Interviewer: The target is a RimJ/RimL family protein N-acetyltransferase from Micrococcales: MADTLRAWSANADSTGVGFAVSPLGGDDLIGHVAFYGVNPVIRAATLGVMLGPDHVGLGYGADAVSTIVRYGFLEFGLNRIDLSVWAFNTRAIRTYEKTGFTREGRRRETVFHDGEFHDEILMSILAREWRDRS

The starting nanobody, numbered sequentially, is: QVQLQESGGGLVQAGGSLRLSCTYSGQTDFIVFVGWFRQAPGKERETVATIGIYSGKTQYADAVKGRFTISRDNAKDTVYLEMNSLKPEDTAVYYCASAVLDPGLRFKYNWGQGTQVTVSS

In silico complex, binder last:
């Protein structure tokens, strides 16, 4: 089971939730991404992204997500990429919508943050939808 | 991996103009954005201008807004920096860099070799 997750994320650390951040040439590293929860029968994976604030925070979030999605479909052969995002994170939700993700659902009160309960928004993009947008 | 080749640097009088070019090649399918950065002697490298590959969105450092323009020619895989109203403070080595998603699932910069811009007073 754990080996399947590693096989899909070939370059991710073996912890199963992400990868170890390592400086590659000092100031060259911007951030990292992981695909996890891999299901090879339906060729699906869940996207996790951790990006540094410098350059992606300057408005290139949509460019970063578009590139990650392209990599998942072209290099990993995925059919489906999904994610969850906290309902109050409207900037991230808009970024995912701009890059072709569709809302699939809402999990009620699955997040506790700053003394309040919040929902999670479930989103996904299919390979055929990605191809149709190109 | 992405290879970057800069050109267009040189010596120019204050108030003058230069155009820098950066041609990128190799594994260009996974570039997120391309930009110009500069480093003056004894100072940290700083962002000058960037352009997003998907969005086409441009961003500029405050010090160059209104004077510099970044643009991209998609057919030539080339990014330009038009530098007008140059000041002695703009003197630096200018680097082209691309932010690329690599096979290790990391976003990293790939850097050019740099081109010197010198603005005399």
């Amino acid at each position: 089971m754990a080996d399947t997750l590693r096989a899909w994320s070939a370059n991710a650390d073996s912890t199963g939730v992400g990868f170890a951040v390592s400086p590659l040439g000092g100031d060259d590293l911007i951030g990292h991404v992981a695909f996890y929860g891999v299901n090879p029968v339906i060729r699906a994976a869940t996207l996790g992204v951790m990006l540094g604030p410098d350059h992606v925070g300057l408005g290139y979030g949509a460019d970063a997500v578009s590139t990650i999605v392209r990599y998942g479909f072209l290099e990993f052969g995925l059919n489906r990429i999904d994610l969850s995002v906290w309902a109050f994170n409207t900037r991230a939700i808009r970024t995912y919508e701009k890059t072709g993700f569709t809302r699939e659902g809402r999990r009620r009160e699955t997040v506790f943050h700053d003394g309040e309960f919040h929902d999670e928004i479930l989103m996904s993009i299919l390979a055929r939808e990605w191809r149709d947008r190109s | 991996q992405v290879q970057l080749q800069e050109s267009g640097g040189g010596l120019v009088q204050a108030g003058g103009s230069l155009r820098l070019s950066c041609t990128y090649s190799g594994q260009t399918d996974f570039i997120v954005f391309v930009g110009w950065f500069r480093q003056a002697p004894g100072k940290e490298r700083e962002t000058v201008a960037t352009i997003g590959i998907y969005s086409g969105k441009t961003q500029y450092a405050d010090a160059v807004k209104g004077r510099f323009t970044i643009s991209r020619d998609n057919a030539k895989d080339t990014v330009y920096l038009e530098m007008n109203s140059l000041k002695p403070e703009d003197t630096a080595v200018y680097y082209c860099a691309s932010a690329v998603l690599d096979p290790g699932l990391r976003f990293k910069y790939n850097w050019g070799q740099g081109t010197q811009v010198t603005v005399s007073s």

Designer: All structures and outcomes here are a model's predictions, unverified by measurement.

Interviewer: What do F33L and F107V do to the nanobody?

Designer: Computed binding goes down sharply, with no reliable placement on the target. In the parent, Phe33 in CDR1 rests against target Tyr60, while Phe107 in CDR3 contacts target Ile30, Gly31, Leu51, Ala64 and Ile68. Smaller side chains may underfill these spots.

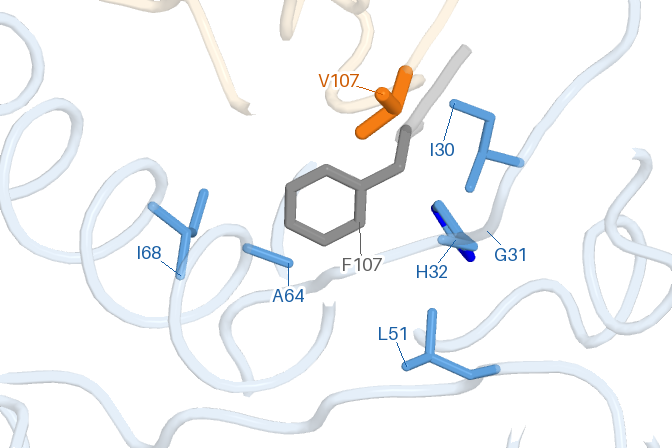
F107V near target Ile30, Leu51 and Ile68, with the old side chain gray, the new orange and the target blue. Each close-up shows one of several predicted models, with close polar atoms joined by dashes; only those that persist from model to model count as bonds in the text.

Interviewer: What about V32P with L105Y?

Designer: The pair is predicted to be strongly deleterious, leaving no dependable structure. Val32 normally touches the target helix at Asp63, Ala64 and Thr67, and Leu105 nestles against target Val33, Tyr71 and Phe76. Proline could distort CDR1, or tyrosine could crowd the leucine's site.

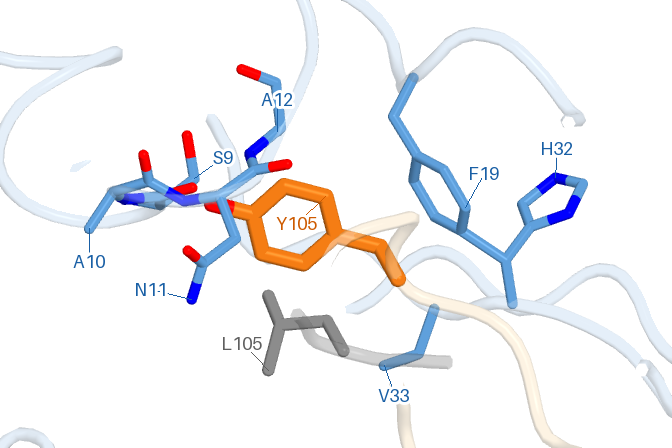
L105Y overlaid on the parent's pose, near target Phe19, His32 and Val33.

Interviewer: And F30Y with V32A?

Designer: This variant outperforms in silico and becomes the parent. Tyr30 keeps phenylalanine's contacts with target Thr67, Arg70, Tyr71 and Glu75, and adds a hydrogen bond to Glu75. Ala32 retains only Asp63, while binder Phe107 gains Thr67. Backbone hydrogen bonds from CDR2 to target Tyr60 disappear. The new bond may compensate, but neither substitution is isolated.

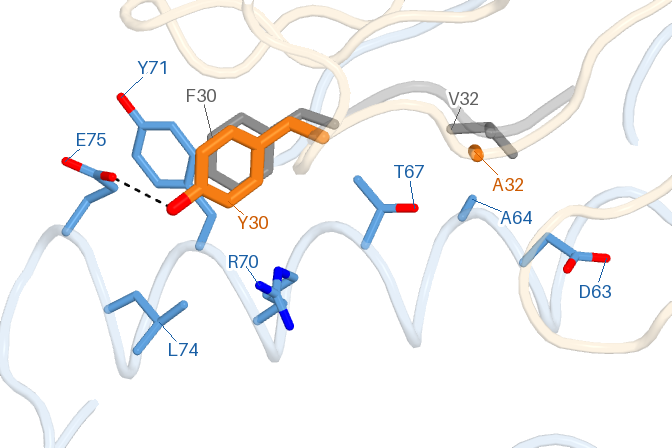
F30Y and V32A beside target Asp63, Thr67, Tyr71 and Glu75.

Interviewer: How do K57T, Q59N and L105V fare?

Designer: They are expected to hurt badly, and the docking becomes uncertain. Lys57 only grazes target Gly59, but Gln59 hydrogen-bonds to the backbone of target Leu58. Asparagine may fall short of it, as valine may of Leu105's hydrophobic partners.

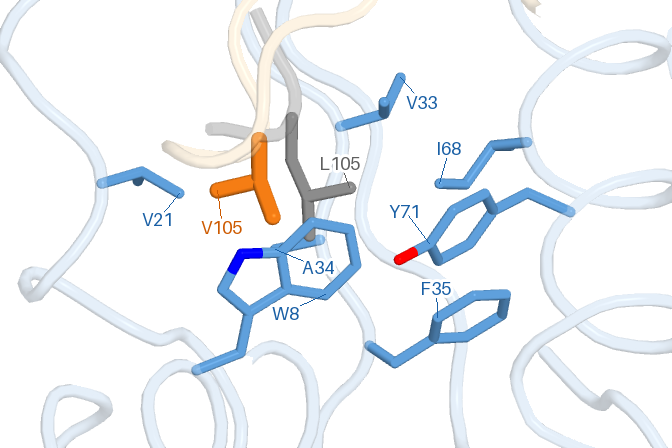
L105V near target Val33, Ile68 and Tyr71.

Interviewer: What happens with A32L, S55Y and F107T?

Designer: Computed binding drops steeply, without a credible complex. Ala32 sits against target Asp63, and Ser55 in CDR2 hydrogen-bonds to it. Larger residues could crowd that aspartate, while threonine offers much less hydrophobic surface than Phe107.

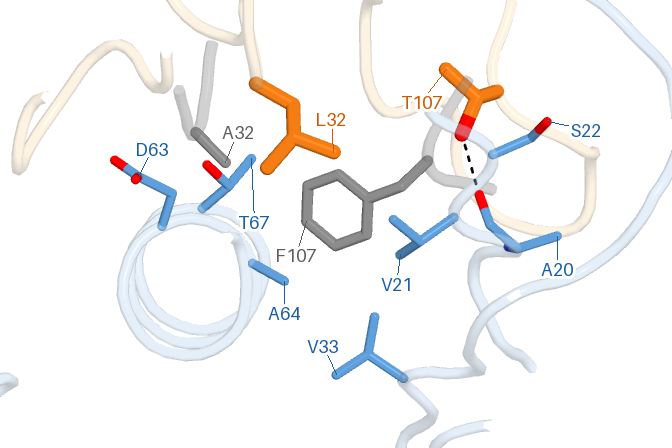
F107T and A32L near target Val33, Asp63, Ala64 and Thr67.

Interviewer: And I31L, F107Y and Y109P?

Designer: They are predicted to be very harmful, and no clear binding mode emerges. Ile31 merely brushes target Thr67. Phe107, however, pairs its backbone with target Ile30 and Gly31, and Tyr109 does so with Asp28. Proline lacks an amide hydrogen and could break this pairing, while Tyr107 would bring a hydroxyl into nonpolar surroundings.

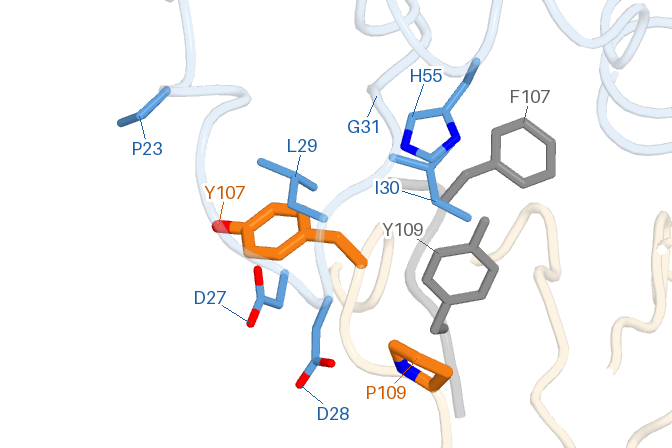
F107Y and Y109P overlaid on the parent's pose, near target Asp28, Ile30 and His55.

Interviewer: What about I53R and S55D in CDR2?

Designer: The variant underperforms severely in silico and finds no settled position. Both original residues hydrogen-bond to target Asp63 through their backbones, and Ser55 also uses its hydroxyl. An aspartate at 55 would probably repel Asp63.

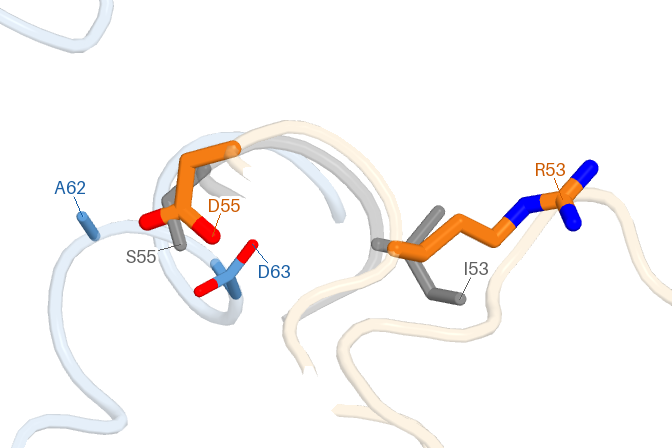
S55D and I53R overlaid on the parent's pose, beside target Ala62 and Asp63.

Interviewer: How about L101N with Y109K?

Designer: These are expected to hurt greatly, leaving the arrangement unresolved. Leu101 in CDR3 covers target Thr67, Ile68 and Tyr71, while Tyr109 lies against target Asp28, Ile30 and His55. Asparagine and lysine may be too polar for those surfaces.

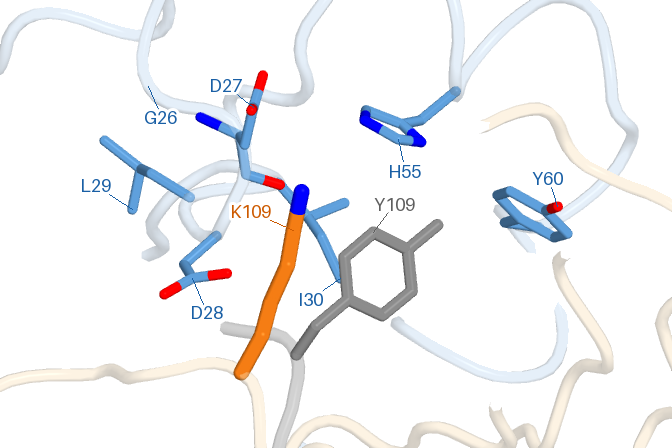
Y109K overlaid on the parent's pose, near target Asp28, Ile30 and His55.

Interviewer: And Q59W, L105Y and R106D?

Designer: Computed binding goes far down, with no trustworthy pose. Tryptophan may be unable to reproduce Gln59's bond to target Leu58, and tyrosine may again crowd position 105. Arg106 normally touches target Leu29 and His32, and aspartate both shortens it and reverses its charge.

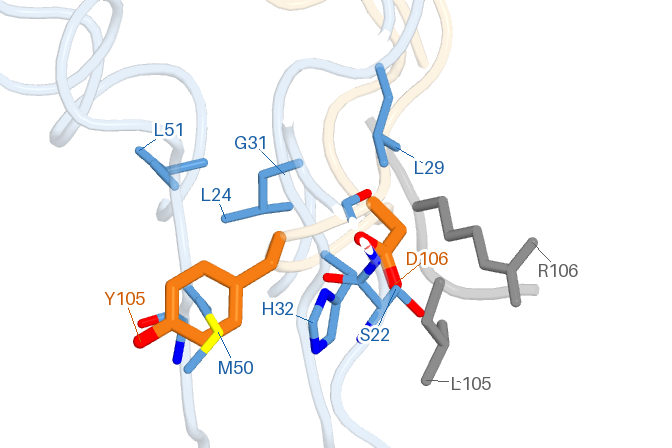
L105Y and R106D overlaid on the parent's pose, near target Leu29, Gly31 and His32.

Interviewer: What do Y54F and Y109F do?

Designer: Together they are predicted to be beneficial, and both carry forward. Phe54 keeps target Asp63 and Ser66 but trades Thr67 for Ala62 and Thr99, perhaps settling better without a hydroxyl. Phe109 exchanges its earlier contacts, including the bond to Asp28, for target Val21. Binder Thr50 and Lys57 also regain backbone bonds to target Tyr60. Either substitution could be responsible.

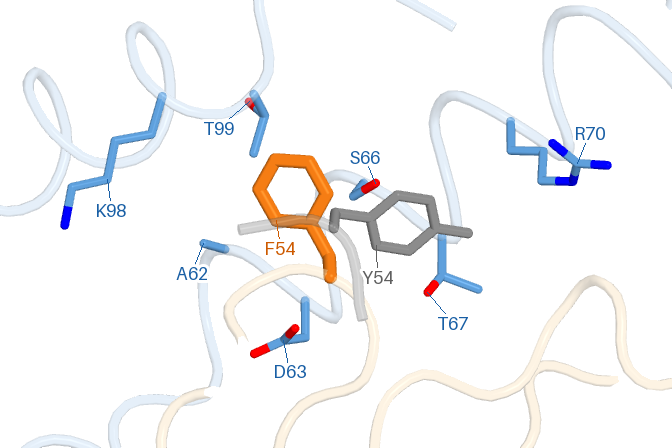
Y54F among target Ala62, Asp63, Ser66 and Thr99.

Interviewer: What about D29L, V34T and I53N?

Designer: They are expected to help, and this variant becomes the parent. Asp29's salt bridge with target Arg70 gives way to Leu29 skimming Arg70 and Leu74. Position 34 still has no persistent target contact, and Asn53 preserves the backbone bond to target Asp63. Binder Phe33 and Phe109 gain target Gly57 and Val56, respectively, while Phe107 loses target Val33. These shifts do not clearly explain the improvement.

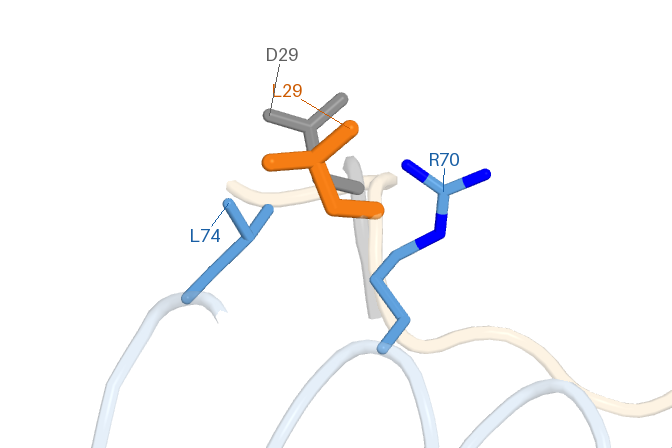
D29L beside target Arg70 and Leu74.

Interviewer: And G52N with F107L?

Designer: The pair is predicted to be highly deleterious, with no convincing fit. Gly52 lies near target Tyr60 and Asp63, where a side chain may lack room. Leucine stays hydrophobic but may not match Phe107's flat ring against target Ile30, Ala64 and Thr67.

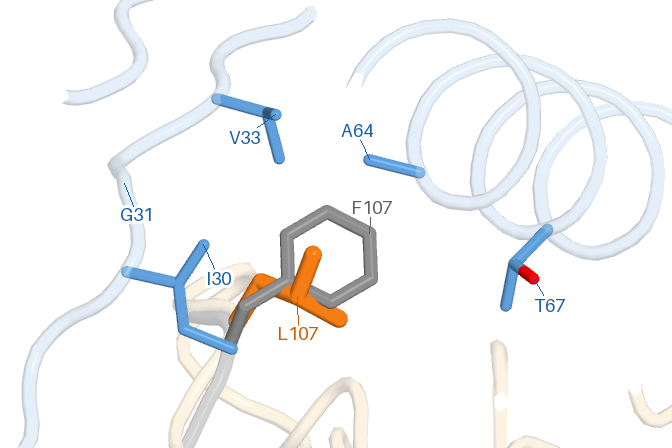
F107L near target Ile30, Ala64 and Thr67.

Interviewer: How do F33Q and F109G fare?

Designer: They underperform markedly in silico, and the complex is poorly defined. Phe33 covers target Val56, Gly57 and Tyr60. Phe109, again bonded to target Asp28 in this parent, touches Ile30 and Val56. Removing both rings probably strips the cover from this patch.

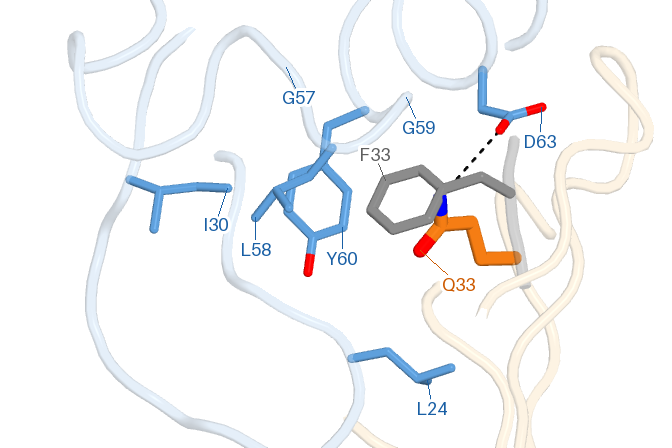
F33Q near target Gly57, Leu58 and Tyr60.

Interviewer: What about L101T, R106Y and K108R?

Designer: Computed binding goes down, so the parent stays, although this variant still docks. Thr101 keeps target Ile68 and Tyr71 but loses Thr67, as does binder Tyr30. Tyr106 preserves contact with target Leu29 and His32, while Arg108 keeps Leu29 but loses Asp28. Thinner coverage plausibly explains the decline.

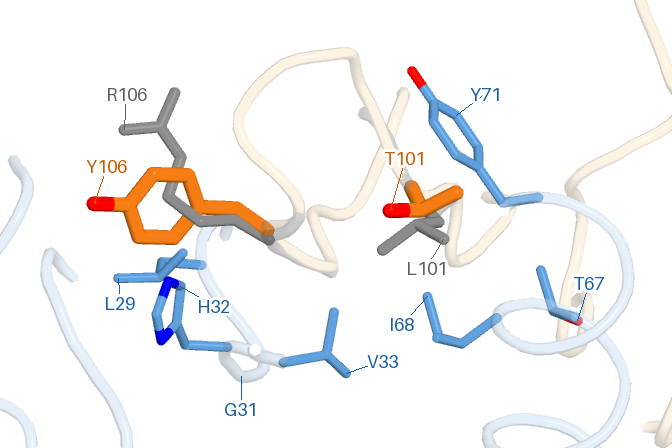
L101T and R106Y near target Leu29, His32, Ile68 and Tyr71.

Interviewer: And F33Y with L101N?

Designer: They are predicted to be severely harmful, giving no reliable orientation. Tyr33's hydroxyl may fit poorly by target Val56 and Tyr60, and Asn101 would again put a polar amide where leucine meets target Ile68 and Tyr71.

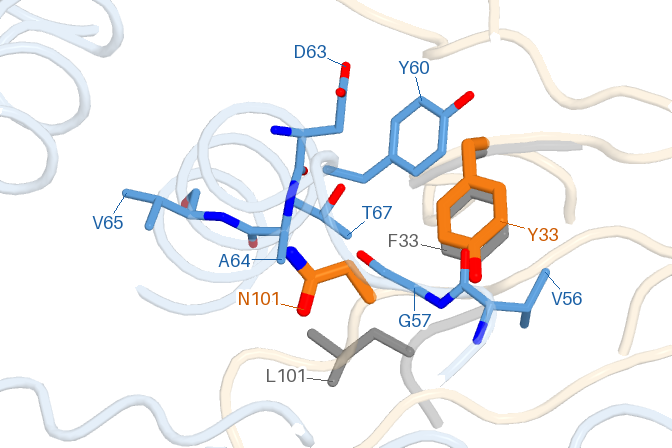
L101N and F33Y overlaid on the parent's pose, near target Val56, Tyr60 and Thr67.

Interviewer: What happens with Y30N and F107R?

Designer: Computed binding plunges, and the placement is uncertain. Asparagine is probably too short to span the target helix from Thr67 to Glu75 as Tyr30 does. Arginine would push a charge toward target Ile30 and Ala64.

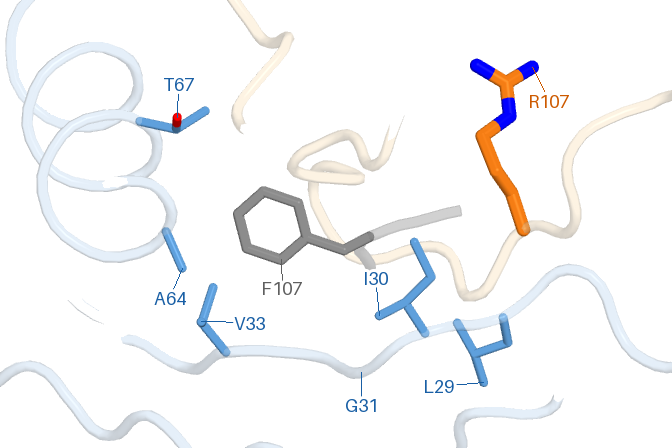
F107R overlaid on the parent's pose, near target Ile30, Ala64 and Thr67.

Interviewer: How about Q59S and F107H?

Designer: These are expected to hurt substantially, with no dependable docking. Serine probably cannot reach target Leu58 and Tyr60 as Gln59 does. Histidine keeps a ring at 107, but a smaller, more polar one.

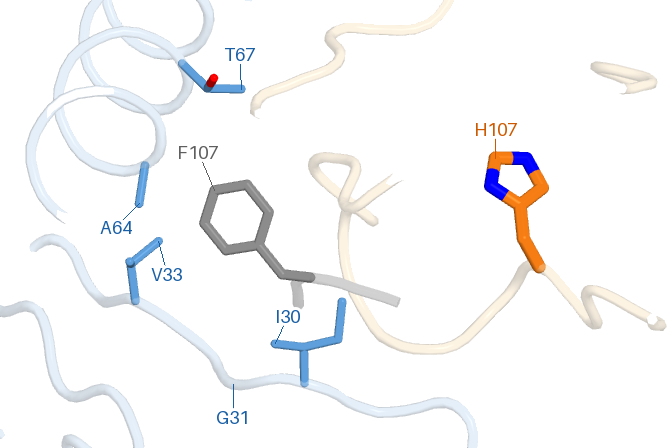
F107H near target Ile30, Gly31 and Ala64.

Interviewer: And I31T with L101E?

Designer: The variant underperforms by a wide margin in silico, without a well-defined complex. Ile31 has only a glancing contact with target Thr67, so burying glutamate against target Ile68 and Tyr71 seems the likelier cause, though it is not isolated.

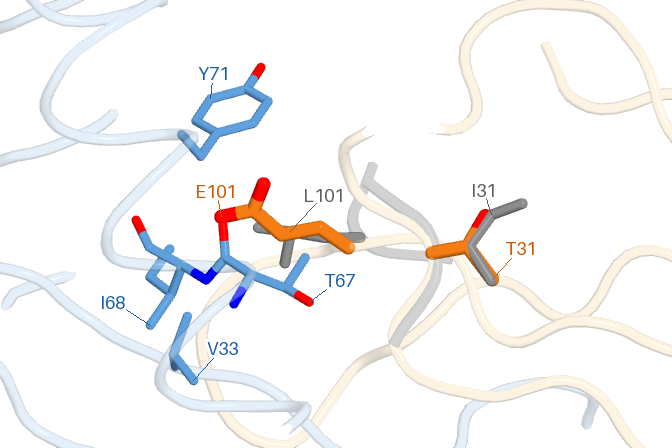
L101E and I31T near target Thr67, Ile68 and Tyr71.

Interviewer: Which design comes out best overall?

Designer: The one carrying D29L, F30Y, A32 in place of valine, V34T, I53N, Y54F and Y109F. It far outperforms the start in silico, with moderate confidence in its interface.

Its sequence is: QVQLQESGGGLVQAGGSLRLSCTYSGQTLYIAFTGWFRQAPGKERETVATIGNFSGKTQYADAVKGRFTISRDNAKDTVYLEMNSLKPEDTAVYYCASAVLDPGLRFKFNWGQGTQVTVSS

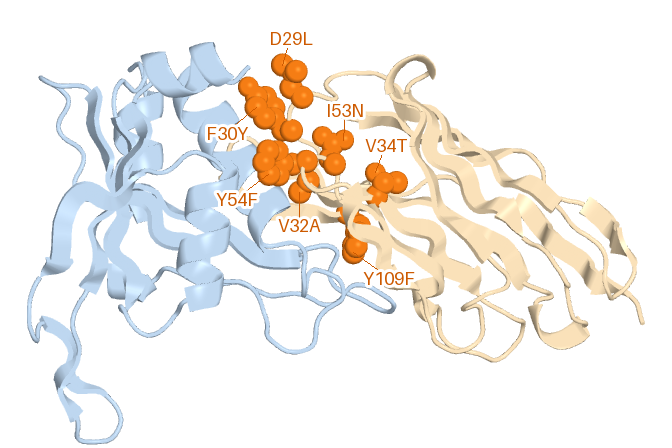
The final complex, with the target pale blue, the binder pale orange and changed side chains as orange spheres.

Interviewer: What does this target want from a binder?

Designer: The predictions favor a hydrophobic CDR3, with Leu101, Leu105 and Phe107 covering target Ile30, Val33, Ile68 and Tyr71, and backbone pairing along target Asp28 to Val33. They favor aromatic rings around that core: binder Tyr30 reaching Glu75, Phe33 on Tyr60, Phe54 by Ser66 and Phe109 by Val56. Polar anchors complete the interface, with binder Ser55 and the CDR2 backbone holding Asp63, Thr50 bonding to Tyr60, and Gln59 reaching Leu58. The salt bridge to target Arg70 appears dispensable.

They disfavor replacing binder Phe33, Leu105 or Phe107, polar residues at 101, proline or glycine at 109, and bulk or negative charge near target Asp63. Because substitutions always come in groups, each of these position-specific preferences remains an inference.